# Mutational analysis of a minibinder against the HicA toxin

HicA is the toxin of a bacterial toxin-antitoxin system. The site considered here consists of β-strands and their adjoining loops, and it contains both charged and hydrophobic residues.

Target sequence: MRRKYKKTLELIFSRPVSGNVNWSDVVSLLKALGAEVDESRKGSRVGILLNGNVIIQHKPHPSPNMDKGAVESLRNFLIYCGVGL

Starting sequence of the 80-residue minibinder: MKLTRRELRRVILEAFGATNEEEYLAALESGNLSFYQKTKIKFIVEVPLKKKVDSHEEAIEFIKTFSSLDELVAYGMKQQ

Modelled complex:
Amino acid sequence: MRRKYKKTLELIFSRPVSGNVNWSDVVSLLKALGAEVDESRKGSRVGILLNGNVIIQHKPHPSPNMDKGAVESLRNFLIYCGVGL
Amino acid sequence: MKLTRRELRRVILEAFGATNEEEYLAALESGNLSFYQKTKIKFIVEVPLKKKVDSHEEAIEFIKTFSSLDELVAYGMKQQ
């Protein structure tokens, strides 16, 4: 795994939850993990398919960074998909 | 990303809040689905099933054209 993806993953898993998780970095990480990411929908809703699991996330706006609740949800999704540090 | 038959069946069931075909058919027929569930269903129809739809309702109607969960899953496997 490239160093930048590992850094993003580490930030998603940090405690306390980070307010500095950049959405673009998350999308890049997810694609590197083999996810299908669908940002083509109306509004901020984004569909993510990873390892046979689906979650709907909201793209942050206007901030480039995910809110802390969304980071928590993403972390739980990744754990459920068998992805960790 | 390609899904196994088992994985595709699971994501469909989970989107309907169902653990088996009986619960799936009940949820589909009742139409008592949350906005979140409808969004997941539309995503599954468009991405793994590769059927373009313009609304939540259109996605549900497409799914209803299959007489069973097995037929829907078989269709989705052919799209991969």

All structures and effects on binding are computed rather than measured. Each design is made from, and compared with, the best design so far, called the baseline. Mutations are always in the binder, and target residues are labelled HicA.

1. T39→D places an acid in helix 3. The starting design has no reliable pose, so no contacts can be assigned to the threonine. The mutation is predicted to improve binding and sets a new baseline. D39 forms salt bridges with HicA R41 and R45, and its backbone hydrogen bonds to the former. A carboxylate shared by two arginines probably helps to fix the helix in place.

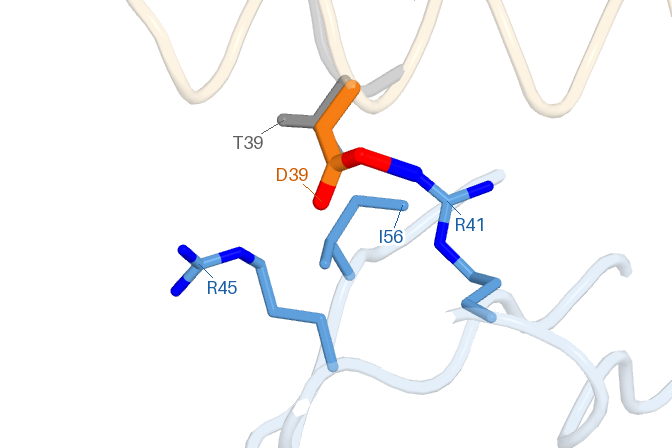
T39→D beside HicA R41, R45 and I56, with the old side chain in gray, the new one in orange and target residues in blue. In every panel, a dashed line is a polar contact in that particular model; the text follows the consensus of the predictions, so the two can differ.

2. K42→Q/E46→R changes two helix 3 residues that face like charges: K42 lies near HicA R41, and E46 near HicA D38. The design outperforms the baseline in silico, and both mutations are kept. Q42 hydrogen bonds to HicA R41, while R46 forms a salt bridge with HicA D38 and a hydrogen bond with HicA S40. Better charge matching probably outweighs the closeness of R46 to HicA R41, although the two mutations cannot be credited separately.

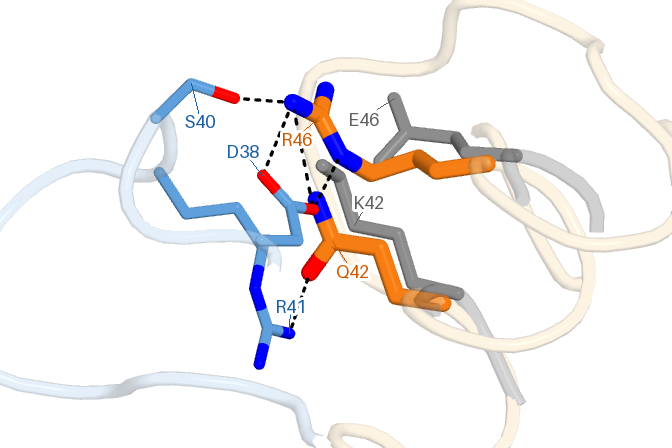
E46→R and K42→Q with HicA D38, S40 and R41.

3. L3→F/F43→L/R46→F alters L3, a loop residue resting on HicA L49; F43, which lies across HicA D38, G47, I48, L49 and V54 from helix 3; and the arginine paired with HicA D38. The combination is predicted to impair binding severely. No reliable pose remains, perhaps because a salt bridge and a broad aromatic contact are removed together.

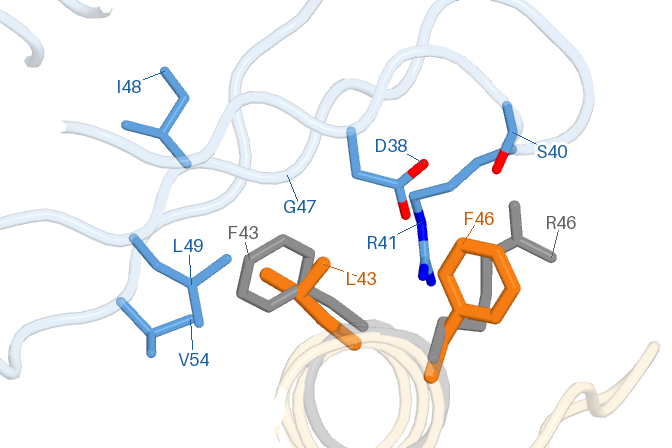
F43→L and R46→F with HicA D38, S40, R41, L49 and V54.

4. R10→Y/Y36→Q replaces a helix 1 arginine that hydrogen bonds to HicA N53 and the backbone of HicA G52, and a helix 3 tyrosine that lies against HicA I56. This design underperforms by a wide margin in silico. Y10 only grazes the target, Q36 makes no lasting contact, and D39 and K40 lose some packing. Removing the ring at position 36 may loosen that end of helix 3, but either mutation could be responsible.

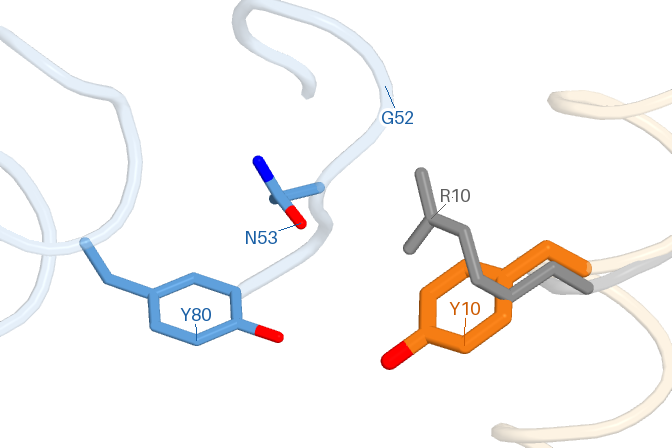
R10→Y with HicA G52, N53 and Y80.

5. D39→R/Q42→R replaces the aspartate that bridges HicA R41 and R45 and the glutamine that hydrogen bonds to HicA R41. The pair is predicted to impair binding. R39 still touches HicA R45 and I56 but forms no salt bridges, and R42 finds no stable partner. Repulsion from the target's own arginines is the likely cause.

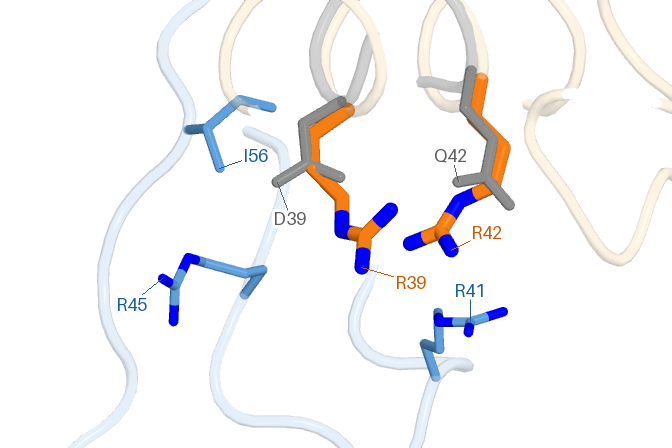
D39→R and Q42→R with HicA R41, R45 and I56.

6. F35→V/Y36→R/R46→L removes two helix 3 rings, which contact HicA R45 and I56 respectively, and the arginine that engages HicA D38 and S40. In silico, the design greatly underperforms the baseline. It cannot be placed on the target with confidence. Leucine cannot reproduce the polar bonds of arginine, and lost aromatic packing may add to the cost.

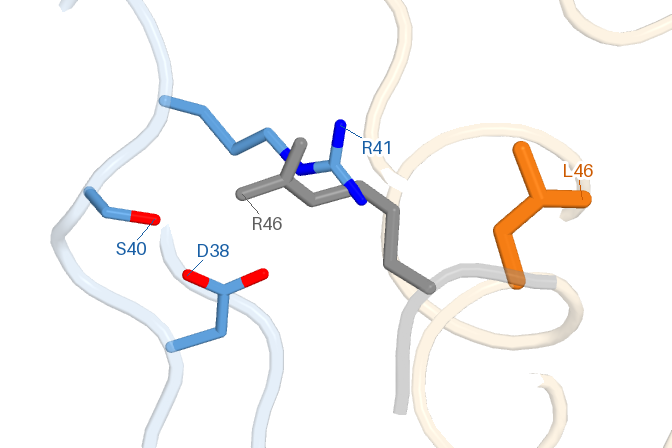
R46→L with HicA D38, S40 and R41.

7. F35→W/Q42→Y/F43→Y enlarges the residues touching HicA R45, HicA R41 and the strand surface around HicA G47, respectively. Together the mutations are predicted to impair binding sharply. The model finds no dependable pose. Crowding is plausible, but there are no contacts to show where it might occur.

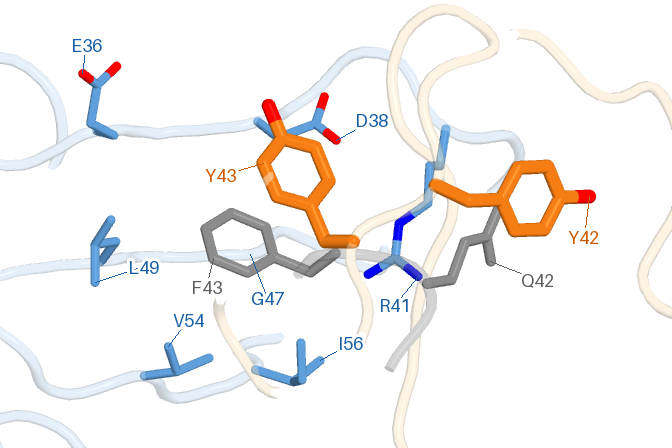
F43→Y and Q42→Y laid onto the earlier design's pose, with HicA D38, R41, G47, L49 and V54.

8. F43→Y adds only a hydroxyl to the ring covering HicA G47, I48, L49 and V54. This mutation alone is predicted to impair binding severely. No reliable pose survives, so it could be enough to account for design 7. A buried hydroxyl needs both room and a hydrogen bond partner, and this largely nonpolar patch may offer neither.

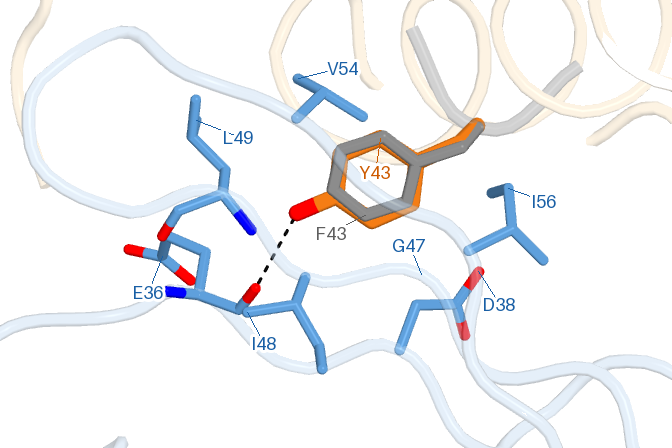
F43→Y with HicA D38, G47, I48, L49 and V54.

9. D39→E/F43→Y/R46→D lengthens the acid paired with HicA R41 and R45, adds a hydroxyl to the ring over HicA G47, and reverses the charge facing HicA D38. The design underperforms heavily in silico. E39 keeps a salt bridge only to HicA R45, Y43 loses contact with HicA D38 and I48, and Q42 releases HicA R41. D46 pairs with that arginine but sits close to the negative HicA D38. Shifted packing and charge repulsion probably both contribute.

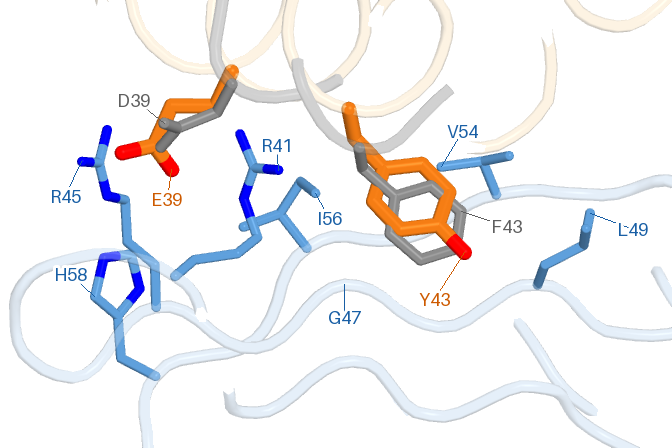
F43→Y and D39→E with HicA R41, R45, G47, L49, V54 and I56.

10. K40→R exchanges one basic residue for another in helix 3, where the lysine lies along HicA V54 and I56. Predicted binding is essentially unchanged, and the baseline keeps its lysine. R40 touches only HicA I56, which D39 no longer reaches. These small losses of packing appear to be tolerated.

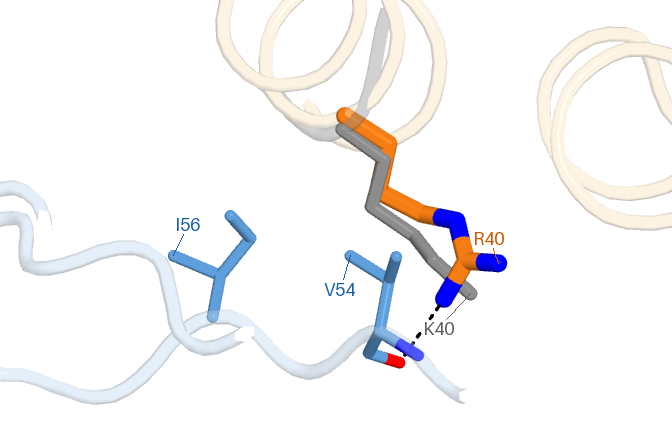
K40→R with HicA V54 and I56.

11. R6→K/R10→G/Q42→E changes R6, which has no persistent contact from its place in helix 1; R10, which hydrogen bonds to HicA G52 and N53; and Q42, which hydrogen bonds to HicA R41. The design outperforms the baseline in silico and replaces it. E42 forms salt bridges with HicA R41 and R45, while K6 and G10 engage nothing steadily and F35 leaves HicA R45. The added acid beside the arginines is the likeliest source of the gain.

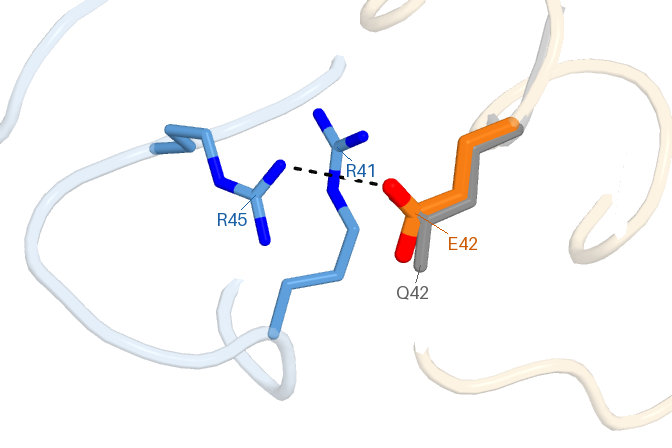
Q42→E with HicA R41 and R45.

12. V11→L/K40→A/E42→Q enlarges a helix 1 valine touching HicA G52 and V54, shortens the lysine on HicA V54 and I56, and neutralizes the glutamate paired with HicA R41 and R45. The set is predicted to impair binding greatly. No pose can be assigned with confidence. Disturbed packing around HicA V54 may compound the loss of charge.

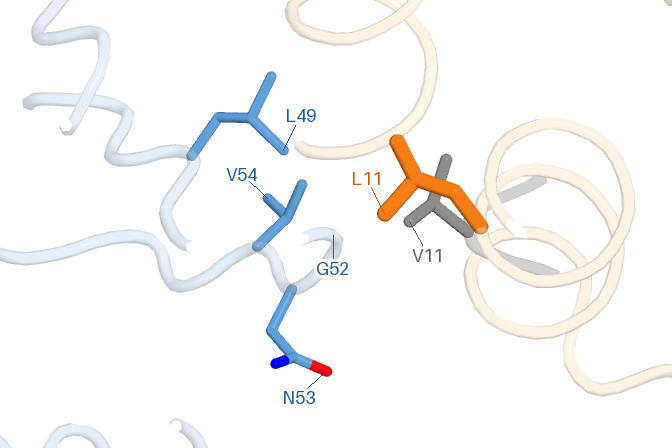
V11→L with HicA L49, G52, N53 and V54.

13. E42→Q, on its own, converts the acid bridging HicA R41 and R45 to an amide. It underperforms in silico, so E42 stays. Q42 hydrogen bonds to HicA R41 but makes no salt bridge. Because the two side chains are similar in shape, the comparison supports charge as the reason for the gain in design 11. It also suggests that V11→L, K40→A or both deepen the loss in design 12.

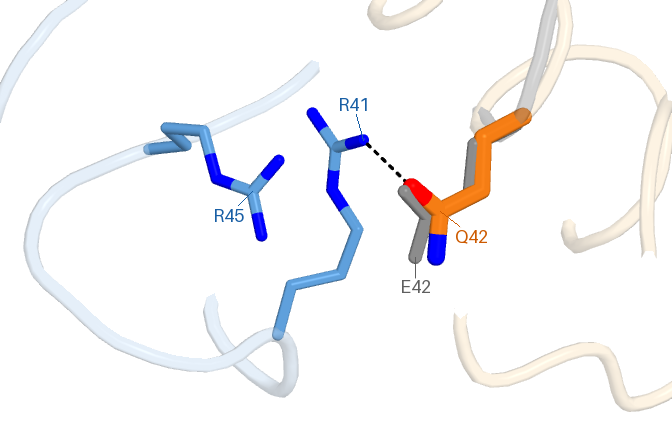
E42→Q with HicA R41 and R45.

14. M1→F/K40→V changes the N-terminal methionine, which contacts HicA E36, L49 and L50, and the lysine on HicA V54 and I56. The design roughly matches the baseline in silico and is not adopted. F1 loses the contact with HicA L50 and a backbone hydrogen bond to HicA E36, while V40 keeps both of the lysine's packing partners. Position 40 therefore seems to depend more on its hydrocarbon than on its charge.

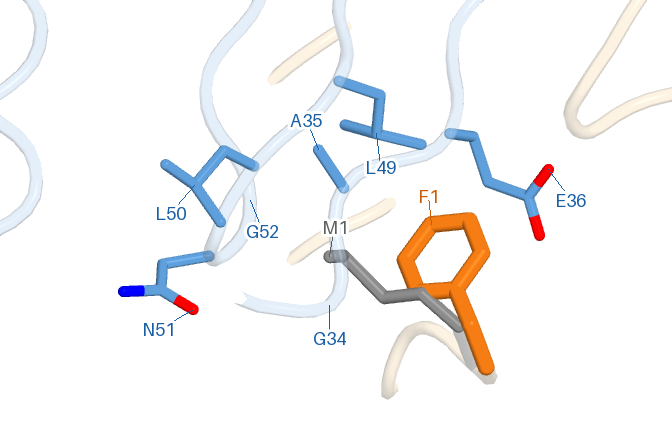
M1→F with HicA A35, E36, L49 and L50.

15. Y36→S/F43→Y/H56→D alters the tyrosine that rests on HicA I56 and hydrogen bonds to its backbone, the ring over HicA G47, and a helix 4 histidine that hydrogen bonds to HicA R45. These mutations are predicted to impair binding severely. The binder has no well-defined pose. Since F43→Y has this effect alone, the result says little about the other two.

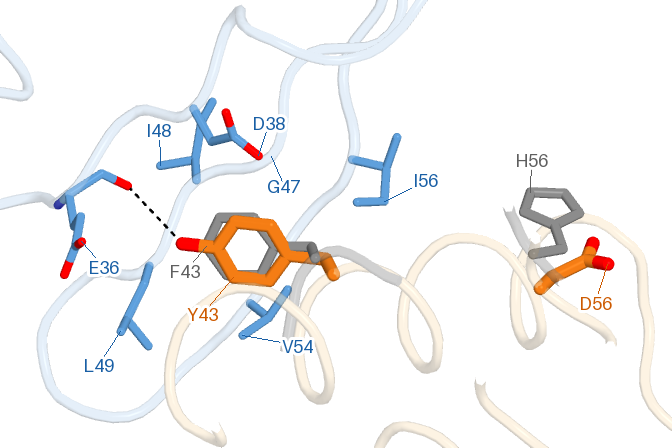
F43→Y and H56→D, with HicA D38, G47, L49, V54 and I56.

16. F35→Q puts a polar side chain in place of a ring that has no stable target contact in the current baseline. The mutation is predicted to improve binding and is carried forward. Q35 only brushes HicA R45, and binder H56 loses its hydrogen bond to that residue, so the contacts do not explain the gain. Glutamine may simply be better suited to the solvent-exposed rim of an interface.

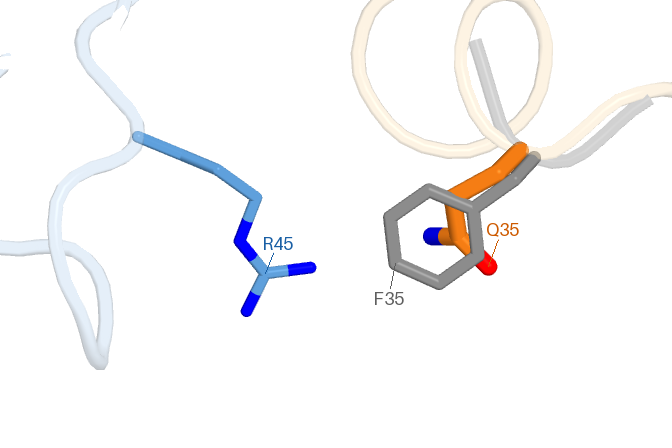
F35→Q with HicA R45.

17. Y24→F/Y36→D/V47→M changes a helix 2 residue with no regular target contact, the tyrosine on HicA I56, and a helix 3 valine touching HicA E36 and D38. In silico, this design underperforms by a large margin. F24 remains unengaged and M47 keeps the valine's partners, but D36 scarcely reaches HicA I56. Hydrogen bonds from positions 36 and 40 to the target backbone disappear, making Y36→D the most likely cause, although it is not tested alone.

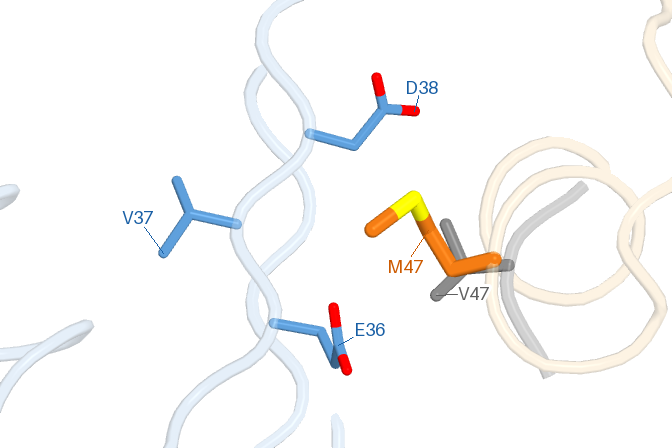
V47→M with HicA E36, V37 and D38.

18. G10→R restores the helix 1 arginine in place of a glycine that makes no lasting contact. The mutation is predicted to leave binding about the same, and G10 is retained. R10 again hydrogen bonds to HicA N53 and the backbone of HicA G52. Such bonds may add little because they compete with water. The loss in design 4 thus probably comes from Y36→Q or the added tyrosine rather than from the missing arginine.

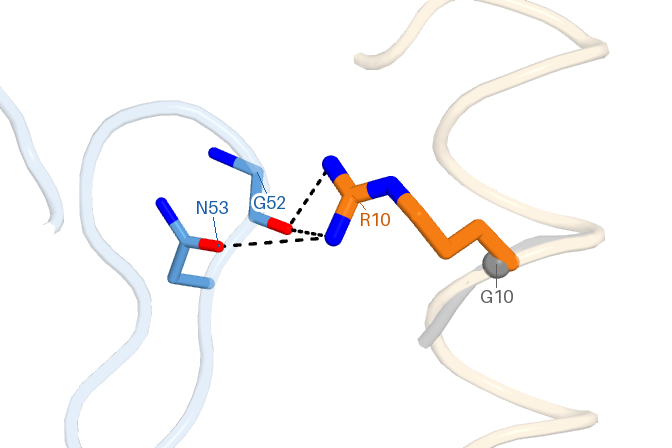
G10→R with HicA G52 and N53.

The best design overall is design 16, which carries R6→K/R10→G/F35→Q/T39→D/K42→E/E46→R. It far outperforms the starting design in silico, and its interface is predicted with confidence.

Final sequence: MKLTRKELRGVILEAFGATNEEEYLAALESGNLSQYQKDKIEFIVRVPLKKKVDSHEEAIEFIKTFSSLDELVAYGMKQQ

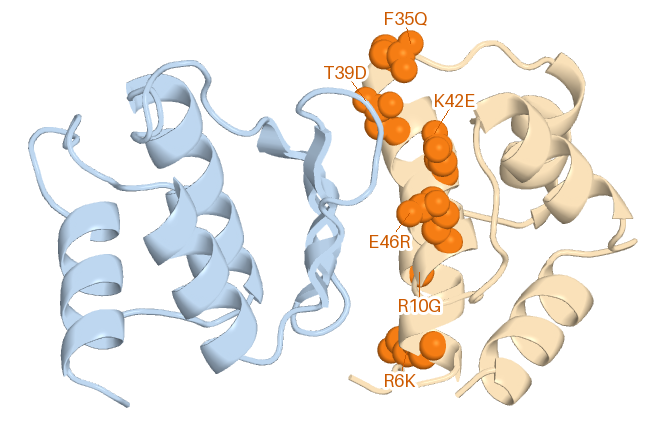
The final complex, with HicA in pale blue, the binder in pale orange and side chains that differ from the start as orange spheres.

The predictions favor a binder whose helix 3 matches the charges of HicA while covering its hydrophobic strand surface. Acids suit positions 39 and 42: in the final model, D39 pairs with HicA R41 and R45, and E42 with HicA R41. Arginine suits position 46, where it reaches HicA D38 and S40. Between them, position 43 calls for phenylalanine, lying over HicA G47, I48, L49 and V54. Tyrosine appears preferable at position 36, against HicA I56, although that evidence comes only from combined mutations.

Around this core, the models favor a side chain at position 40 with enough hydrocarbon to pack, and lysine, arginine and valine all serve. M1, L3, E7, V11 and V47 supply further packing. Position 35 does better with glutamine than with phenylalanine, and position 10 accepts glycine or arginine. The predictions argue against positive charges facing HicA R41 and R45, an acid at position 46, removal of the ring at position 36 and, most clearly, a hydroxyl on the ring at position 43.